Designing a minibinder for shikimate kinase

An arginine, set in a loop just ahead of a proline and two leucines, is the landmark of this site on the target, bacterial shikimate kinase. The starting design is a helical binder of 82 residues. All structures and outcomes here are computed, so every verdict on binding is a prediction from a model, not a measurement.

Target sequence: MAEKRNIFLVGPMGAGKSTIGRHLAQMLHLEFHDSDQEIEQRTGADIAWVFDVEGEEGFRRREAQVIADLSEKQGIVLATGGGSVQSKDIRNHLSARGIVVYLETTIDKQVARTQRDKRRPLLQVDDPREVLESLAEIRNPLYEEIADVVVKTDDQSAKVVANQIIEKLGF

Starting binder sequence: MKTLSEAAREFRKRYGKRNSGRIFYWFEEEYEFFKSFGVSNEEIAALLYIISYDALKEEYGLSDEQIDKLIKAFMEYVRENE

In silico complex, binder last:
Amino acid sequence: MAEKRNIFLVGPMGAGKSTIGRHLAQMLHLEFHDSDQEIEQRTGADIAWVFDVEGEEGFRRREAQVIADLSEKQGIVLATGGGSVQSKDIRNHLSARGIVVYLETTIDKQVARTQRDKRRPLLQVDDPREVLESLAEIRNPLYEEIADVVVKTDDQSAKVVANQIIEKLGF
Amino acid sequence: MKTLSEAAREFRKRYGKRNSGRIFYWFEEEYEFFKSFGVSNEEIAALLYIISYDALKEEYGLSDEQIDKLIKAFMEYVRENE
């Protein structure tokens, strides 16, 4: 039997990290934590207000401290903010202290889903796929660098994705 | 000039969405990233729509009309602060 470990969910905002993480924690009988929620609980303010008052640098400092504190725990599921992987310290803590699961949403699915409604102004913009692919080449390597497992979330319920994570991790 | 949290609060008051601050911060991060590529504001609005639609529908329960208004509200905030 493998020792109980922390499970860290990484990926862009909108990948379902919190919802999937809550299901995963419930299924594994682990505590669930969300780093953005922890920042809001410690400050008593929402993240937009923290950004307005302390700037991006202040927010990143709080984010790094919260993740350092939470990752020291044992037997948790932690949903991280999408931009947290930009910090080398955070990447080091996550990769050293638990199993990193990268929740991936493919650009092809995002674009295909939204192109079906041609009444929307965005459907008249040139080549959104190429721009999104170029940006992903910068961000995705950071997630991939520390990921132990990659799970695609495209059009799957949070419960289905949580089960896939459990299966891939050998629970 | 309107702050990020003021813009988010105005949207929340109009449509009752509790997590608007997180959505607006998400959009601010993505906007800065897209802008660093020299992408126009019109294209940025389209890109925000593409990346956020599924989450806004499924996790936040927004209607298509509310999603359009959310992105418009964020882009108005951006233009007012240029």

Each mutant is built on and compared with the baseline, the best design so far. Mutations are always in the binder, and their partners are marked as target residues.

1. Q: What is the call on E43M and K72L: keep, cut, or indifferent? A: Keep; predicted binding improves, making this the baseline. E43 touches only target V125, whereas M43 also reaches P128 and V131. L72 meets target L122, where lysine had no steady partner. Both mutations plausibly suit these greasy surfaces better than charges do.

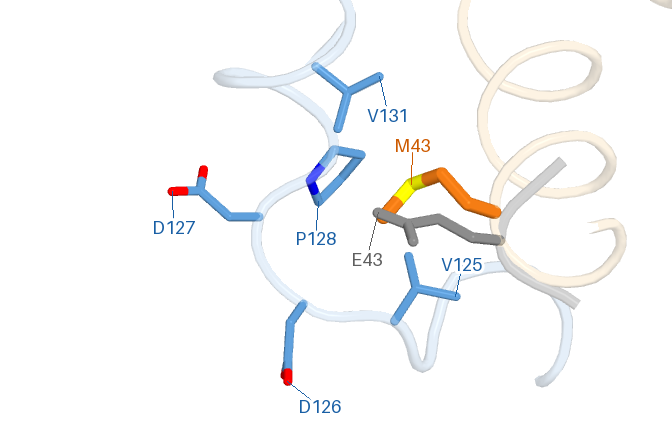
E43M beside target V125, P128 and V131, with the old side chain gray, the new one orange and target residues blue. Each close-up shows one of several predicted models, with close polar atoms joined by dashes; the text counts only contacts that most of the models share.

2. Q: If W26L, E28I, M43Y and Y49Q were the only differences from the baseline, would binding remain the same? A: No, it is predicted to fall sharply. L26 loses target G14, and Q49 loses target T114 and R120. I28 still meets target F51, while Y43 adds hydrogen bonds to the target backbone. Losing two aromatic side chains may outweigh those bonds.

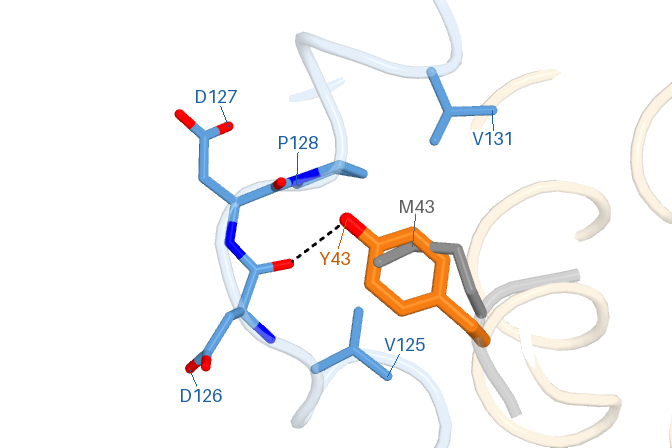
M43Y near target V125, D126, D127, P128 and V131.

3. Q: Should I expect E29M, F33Y and L72A to boost binding? A: No, expect little change, so the baseline stays. M29 trades a salt bridge with target R60 for contact with F51 and E56. Y33 loses target I138 but hydrogen-bonds to the L135 backbone, and A72 lets go of target L122. Gains and losses may cancel.

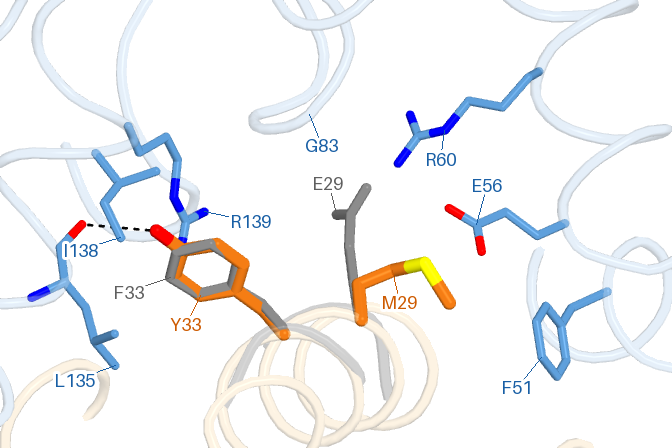
F33Y and E29M with target F51, E56, R60, L135, I138 and R139.

4. Q: Keep, cut, or indifferent on F37L and V39I? A: Indifferent; predicted binding is flat. L37 retains target I138 but loses L135, and I39 only grazes target V131, which valine rested against. This edge seems to tolerate modest hydrophobic swaps.

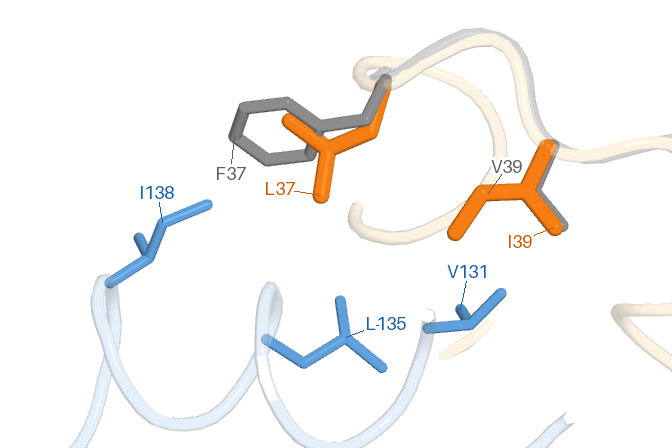
F37L and V39I beside target V131, L135 and I138.

5. Q: With R22H, Y49F and D68E, would binding remain the same? A: Yes, roughly, in the model. H22 gives up salt bridges with target D34 and D36. F49 loses the hydrogen bond to target R120 but stays against T114 and L123, while E68 preserves its bridge to R120. The ring at 49 may matter more than its hydroxyl.

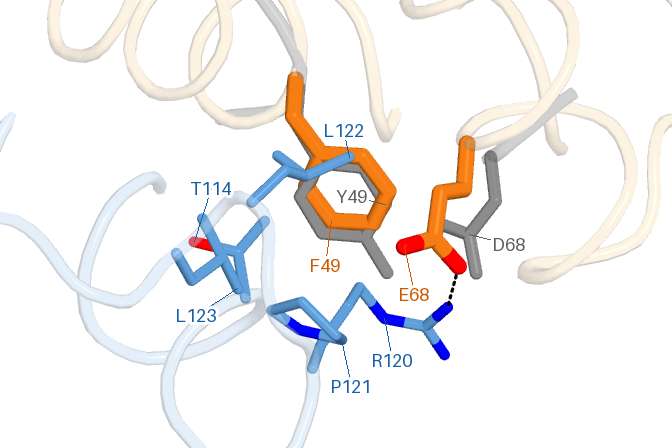
Y49F and D68E near target T114, R120, L122 and L123.

6. Q: Should I expect a boost from E28L, A55E, D64E and D68E? A: Yes, a boost is predicted, and this becomes the baseline. L28 offers target F51 a nonpolar neighbor in place of an acid, and E55 adds a hydrogen bond to the backbone of target G14. E64 loses its bridge to target R120, while E68 keeps one. The first two changes look helpful, but neither is tested alone.

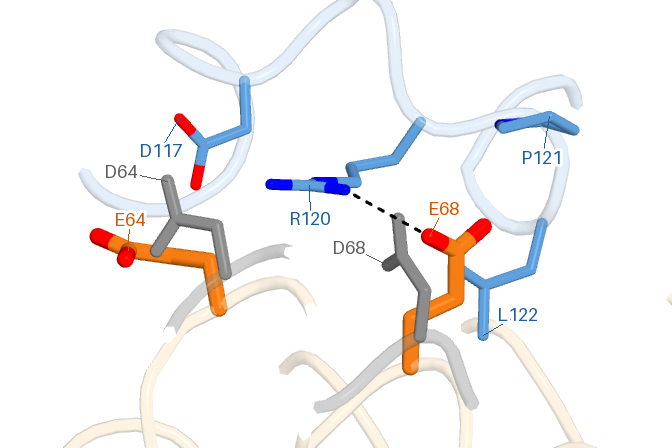
D68E and D64E near target D117, R120 and L122.

7. Q: What is the call on L28I, I50V and E68F? A: Cut; predicted binding is far worse. I28 still meets target F51, but the shorter V50 loses target V111, L123 and P128. F68 lies against target R120 with no charge to pair with it. An underfilled pocket and the missing salt bridge could both contribute.

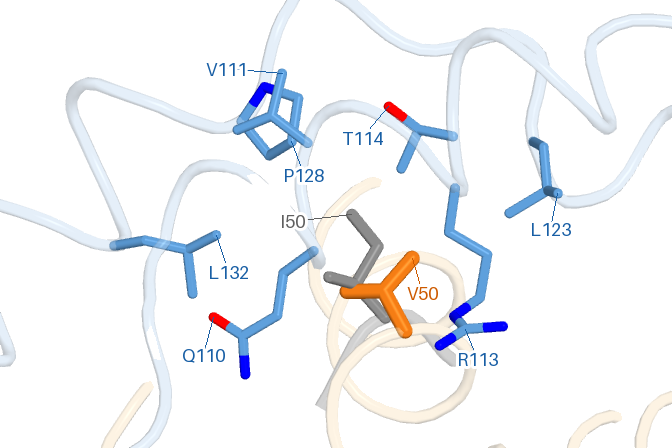
I50V among target Q110, V111, T114, L123 and P128.

8. Q: If only R12K and Y25F changed, would binding remain the same? A: Yes, it is predicted to stay about level, so neither is adopted. Position 12 has no lasting target contact either way. F25 touches target I47, F51 and F59 just as tyrosine does, suggesting the hydroxyl is dispensable.

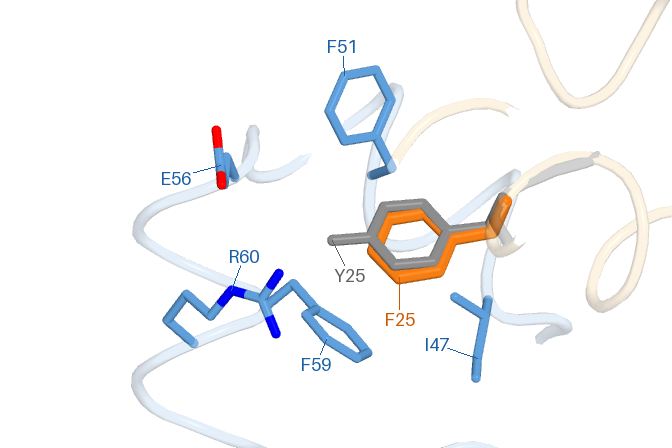
Y25F against target I47, F51 and F59.

9. Q: Should I expect Y25F, E29Q and E32M to boost binding? A: Yes, a gain is predicted, and all three enter the baseline. F25 retains its partners, Q29 replaces the salt bridge to target R60 with a hydrogen bond, and M32 removes an acid near target E56. Since Y25F brings no gain in mutant 8, shedding negative charge may help. However, that mutant also loses the close approach of binder E32 to target E56, so the explanation is uncertain.

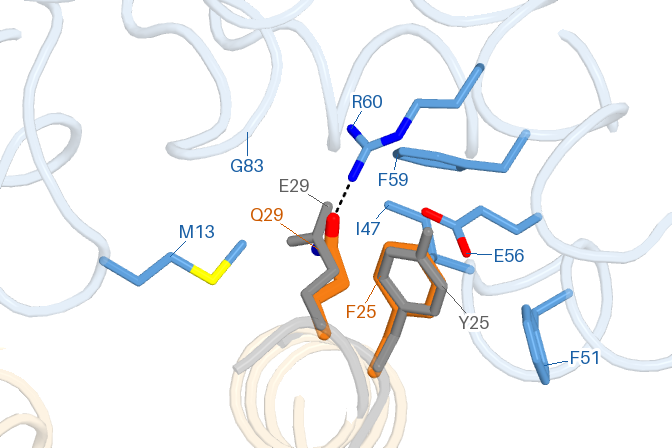
Y25F and E29Q with target I47, F51, E56, F59 and R60.

10. Q: Keep, cut, or indifferent on S5Y, F33Q, Y49M and I50Y? A: Cut; modelled binding worsens. Y5 loses serine's side-chain hydrogen bond to target D52, Q33 loses target I138 and R139, and M49 loses target T114 and D117. Y50 gains a hydrogen bond to target Q115, apparently too little to compensate.

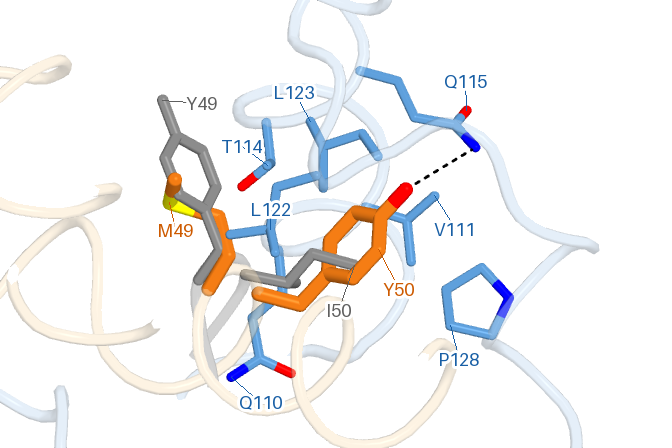
I50Y and Y49M near target V111, T114, Q115, L122 and L123.

11. Q: Would binding remain the same with L4H, R22H, E42A and E64R? A: No, it is predicted to decrease. H4 gains a hydrogen bond to target D52 but leaves F51, and H22 loses the bridge to target E40. Position 42 stays peripheral. R64 pairs with target D117 but approaches the like-charged R116. Because mutant 5 tolerates R22H, lost hydrophobic contact at position 4 is a reasonable suspect.

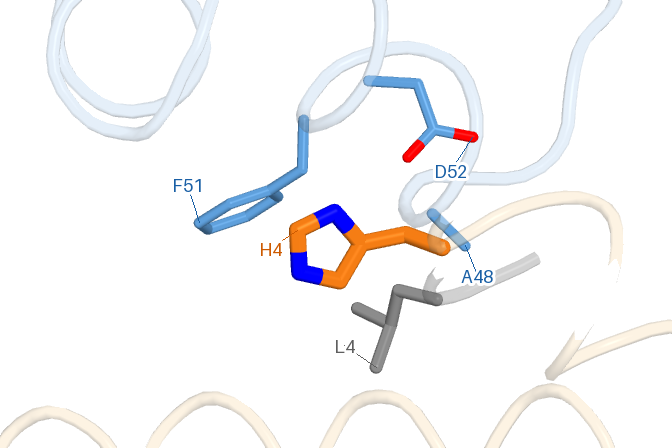
L4H beside target A48, F51 and D52.

12. Q: Should I expect S40D, I51V and E65D to help binding? A: No, expect much the same, leaving the baseline in place. Position 40 stays clear of the target, and V51 preserves isoleucine's contact with target L132. D65 gains a bridge to target R120, perhaps redundant beside the one from binder E68.

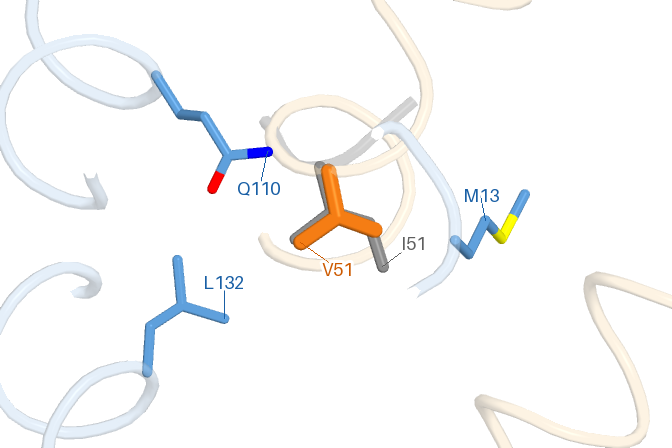
I51V near target M13, Q110 and L132.

13. Q: What is the call on W26L, F33Q and E80A? A: Cut; predicted binding worsens. L26 again loses target G14. Q33 hydrogen-bonds to target R139 but gives up I138, while position 80 stays off the interface. Small polar gains may not replace broad aromatic surfaces here.

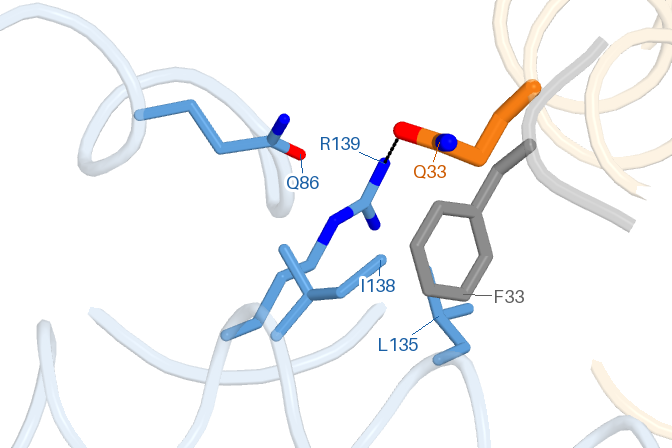
F33Q near target L135, I138 and R139.

14. Q: If F37M, I51L and E55D were the only differences, would binding hold? A: No, it would decrease in the model. M37 leaves target L135 and I138 for S134. L51 and D55 add hydrogen bonds to the target backbone at G14 and G16, respectively, but binder M43, A46 and L47 each lose a hydrophobic partner. Looser packing may explain the decline.

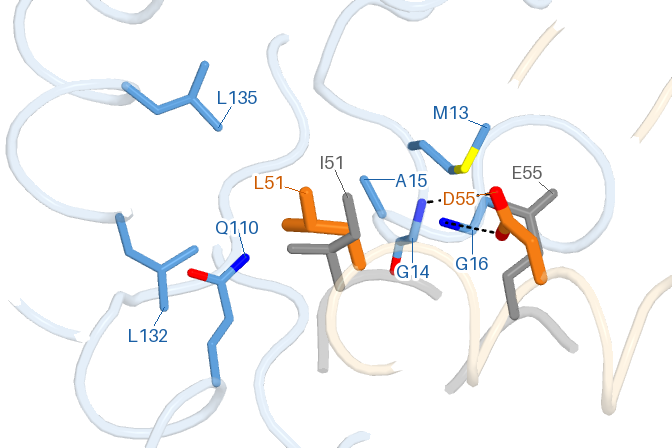
E55D and I51L near target G14, G16 and L132.

15. Q: Should I expect F25L, E30Q, Y49M and E64A to boost binding? A: No, expect a decline. L25 keeps the same partners, and A64 removes an acid near target D117. But Q30 reduces the salt bridge with target R139 to a hydrogen bond, and M49 retains only target L123. Those two losses are plausible causes.

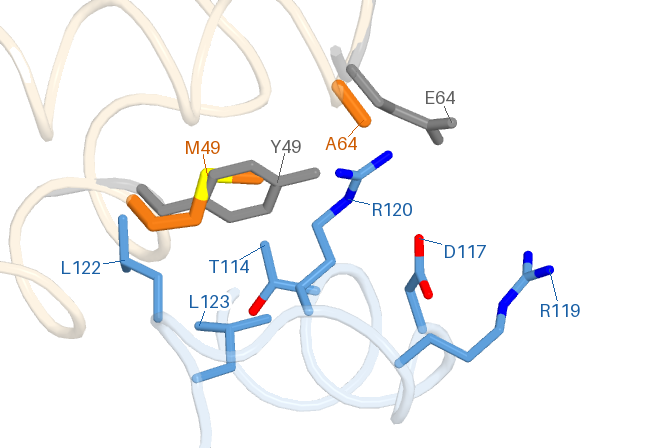
Y49M and E64A near target T114, D117, R120 and L123.

16. Q: Keep, cut, or indifferent on E42D, Y49P and I50P? A: Cut; predicted binding drops steeply. D42 remains marginal, while the prolines lose nearly all the old contacts around target T114 and L123. Proline lacks the backbone hydrogen a helix needs, so two in succession probably distort the binder's third helix.

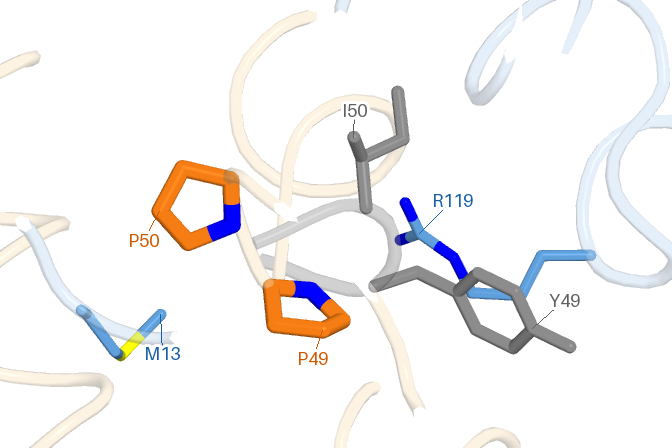
I50P and Y49P near target M13 and R119, with the old binder laid onto the new pose.

The best design overall is mutant 9, which also carries the mutations of mutants 1 and 6. It is predicted to bind far better than the start, and its interface is modelled with confidence.

Final binder sequence: MKTLSEAAREFRKRYGKRNSGRIFFWFLQEYMFFKSFGVSNEMIAALLYIISYDELKEEYGLSEEQIEKLILAFMEYVRENE

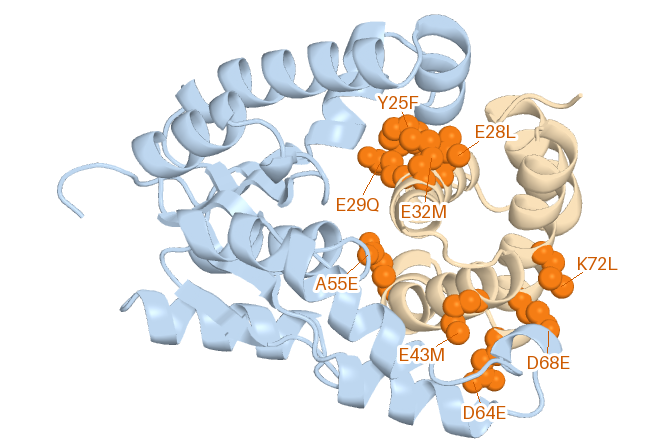
The final complex, with the target pale blue, the binder pale orange and side chains that differ from the start as orange spheres.

What does this target want? The predictions favor broad hydrophobic coverage, though mutations tested in groups leave individual credit uncertain. Binder L4, F25 and L28 surround target F51, and W26 covers target M13 and G14. An aromatic ring at 33 and a hydrophobe at 37 suit the target helix around L135 and I138. Methionine at 43, a ring at 49 and isoleucine at 50 cover the target from Q110 to V131.

Around those patches, the predictions favor acids at binder 30, 54 and 68 facing target R139, R113 and R120, glutamate at 55 by target G14, and neutral residues at 29 and 32. They disfavor prolines in the third helix, shrinking I50, replacing the rings at 26, 33 or 49 with nonaromatic side chains, and giving up hydrophobic contact for an extra hydrogen bond.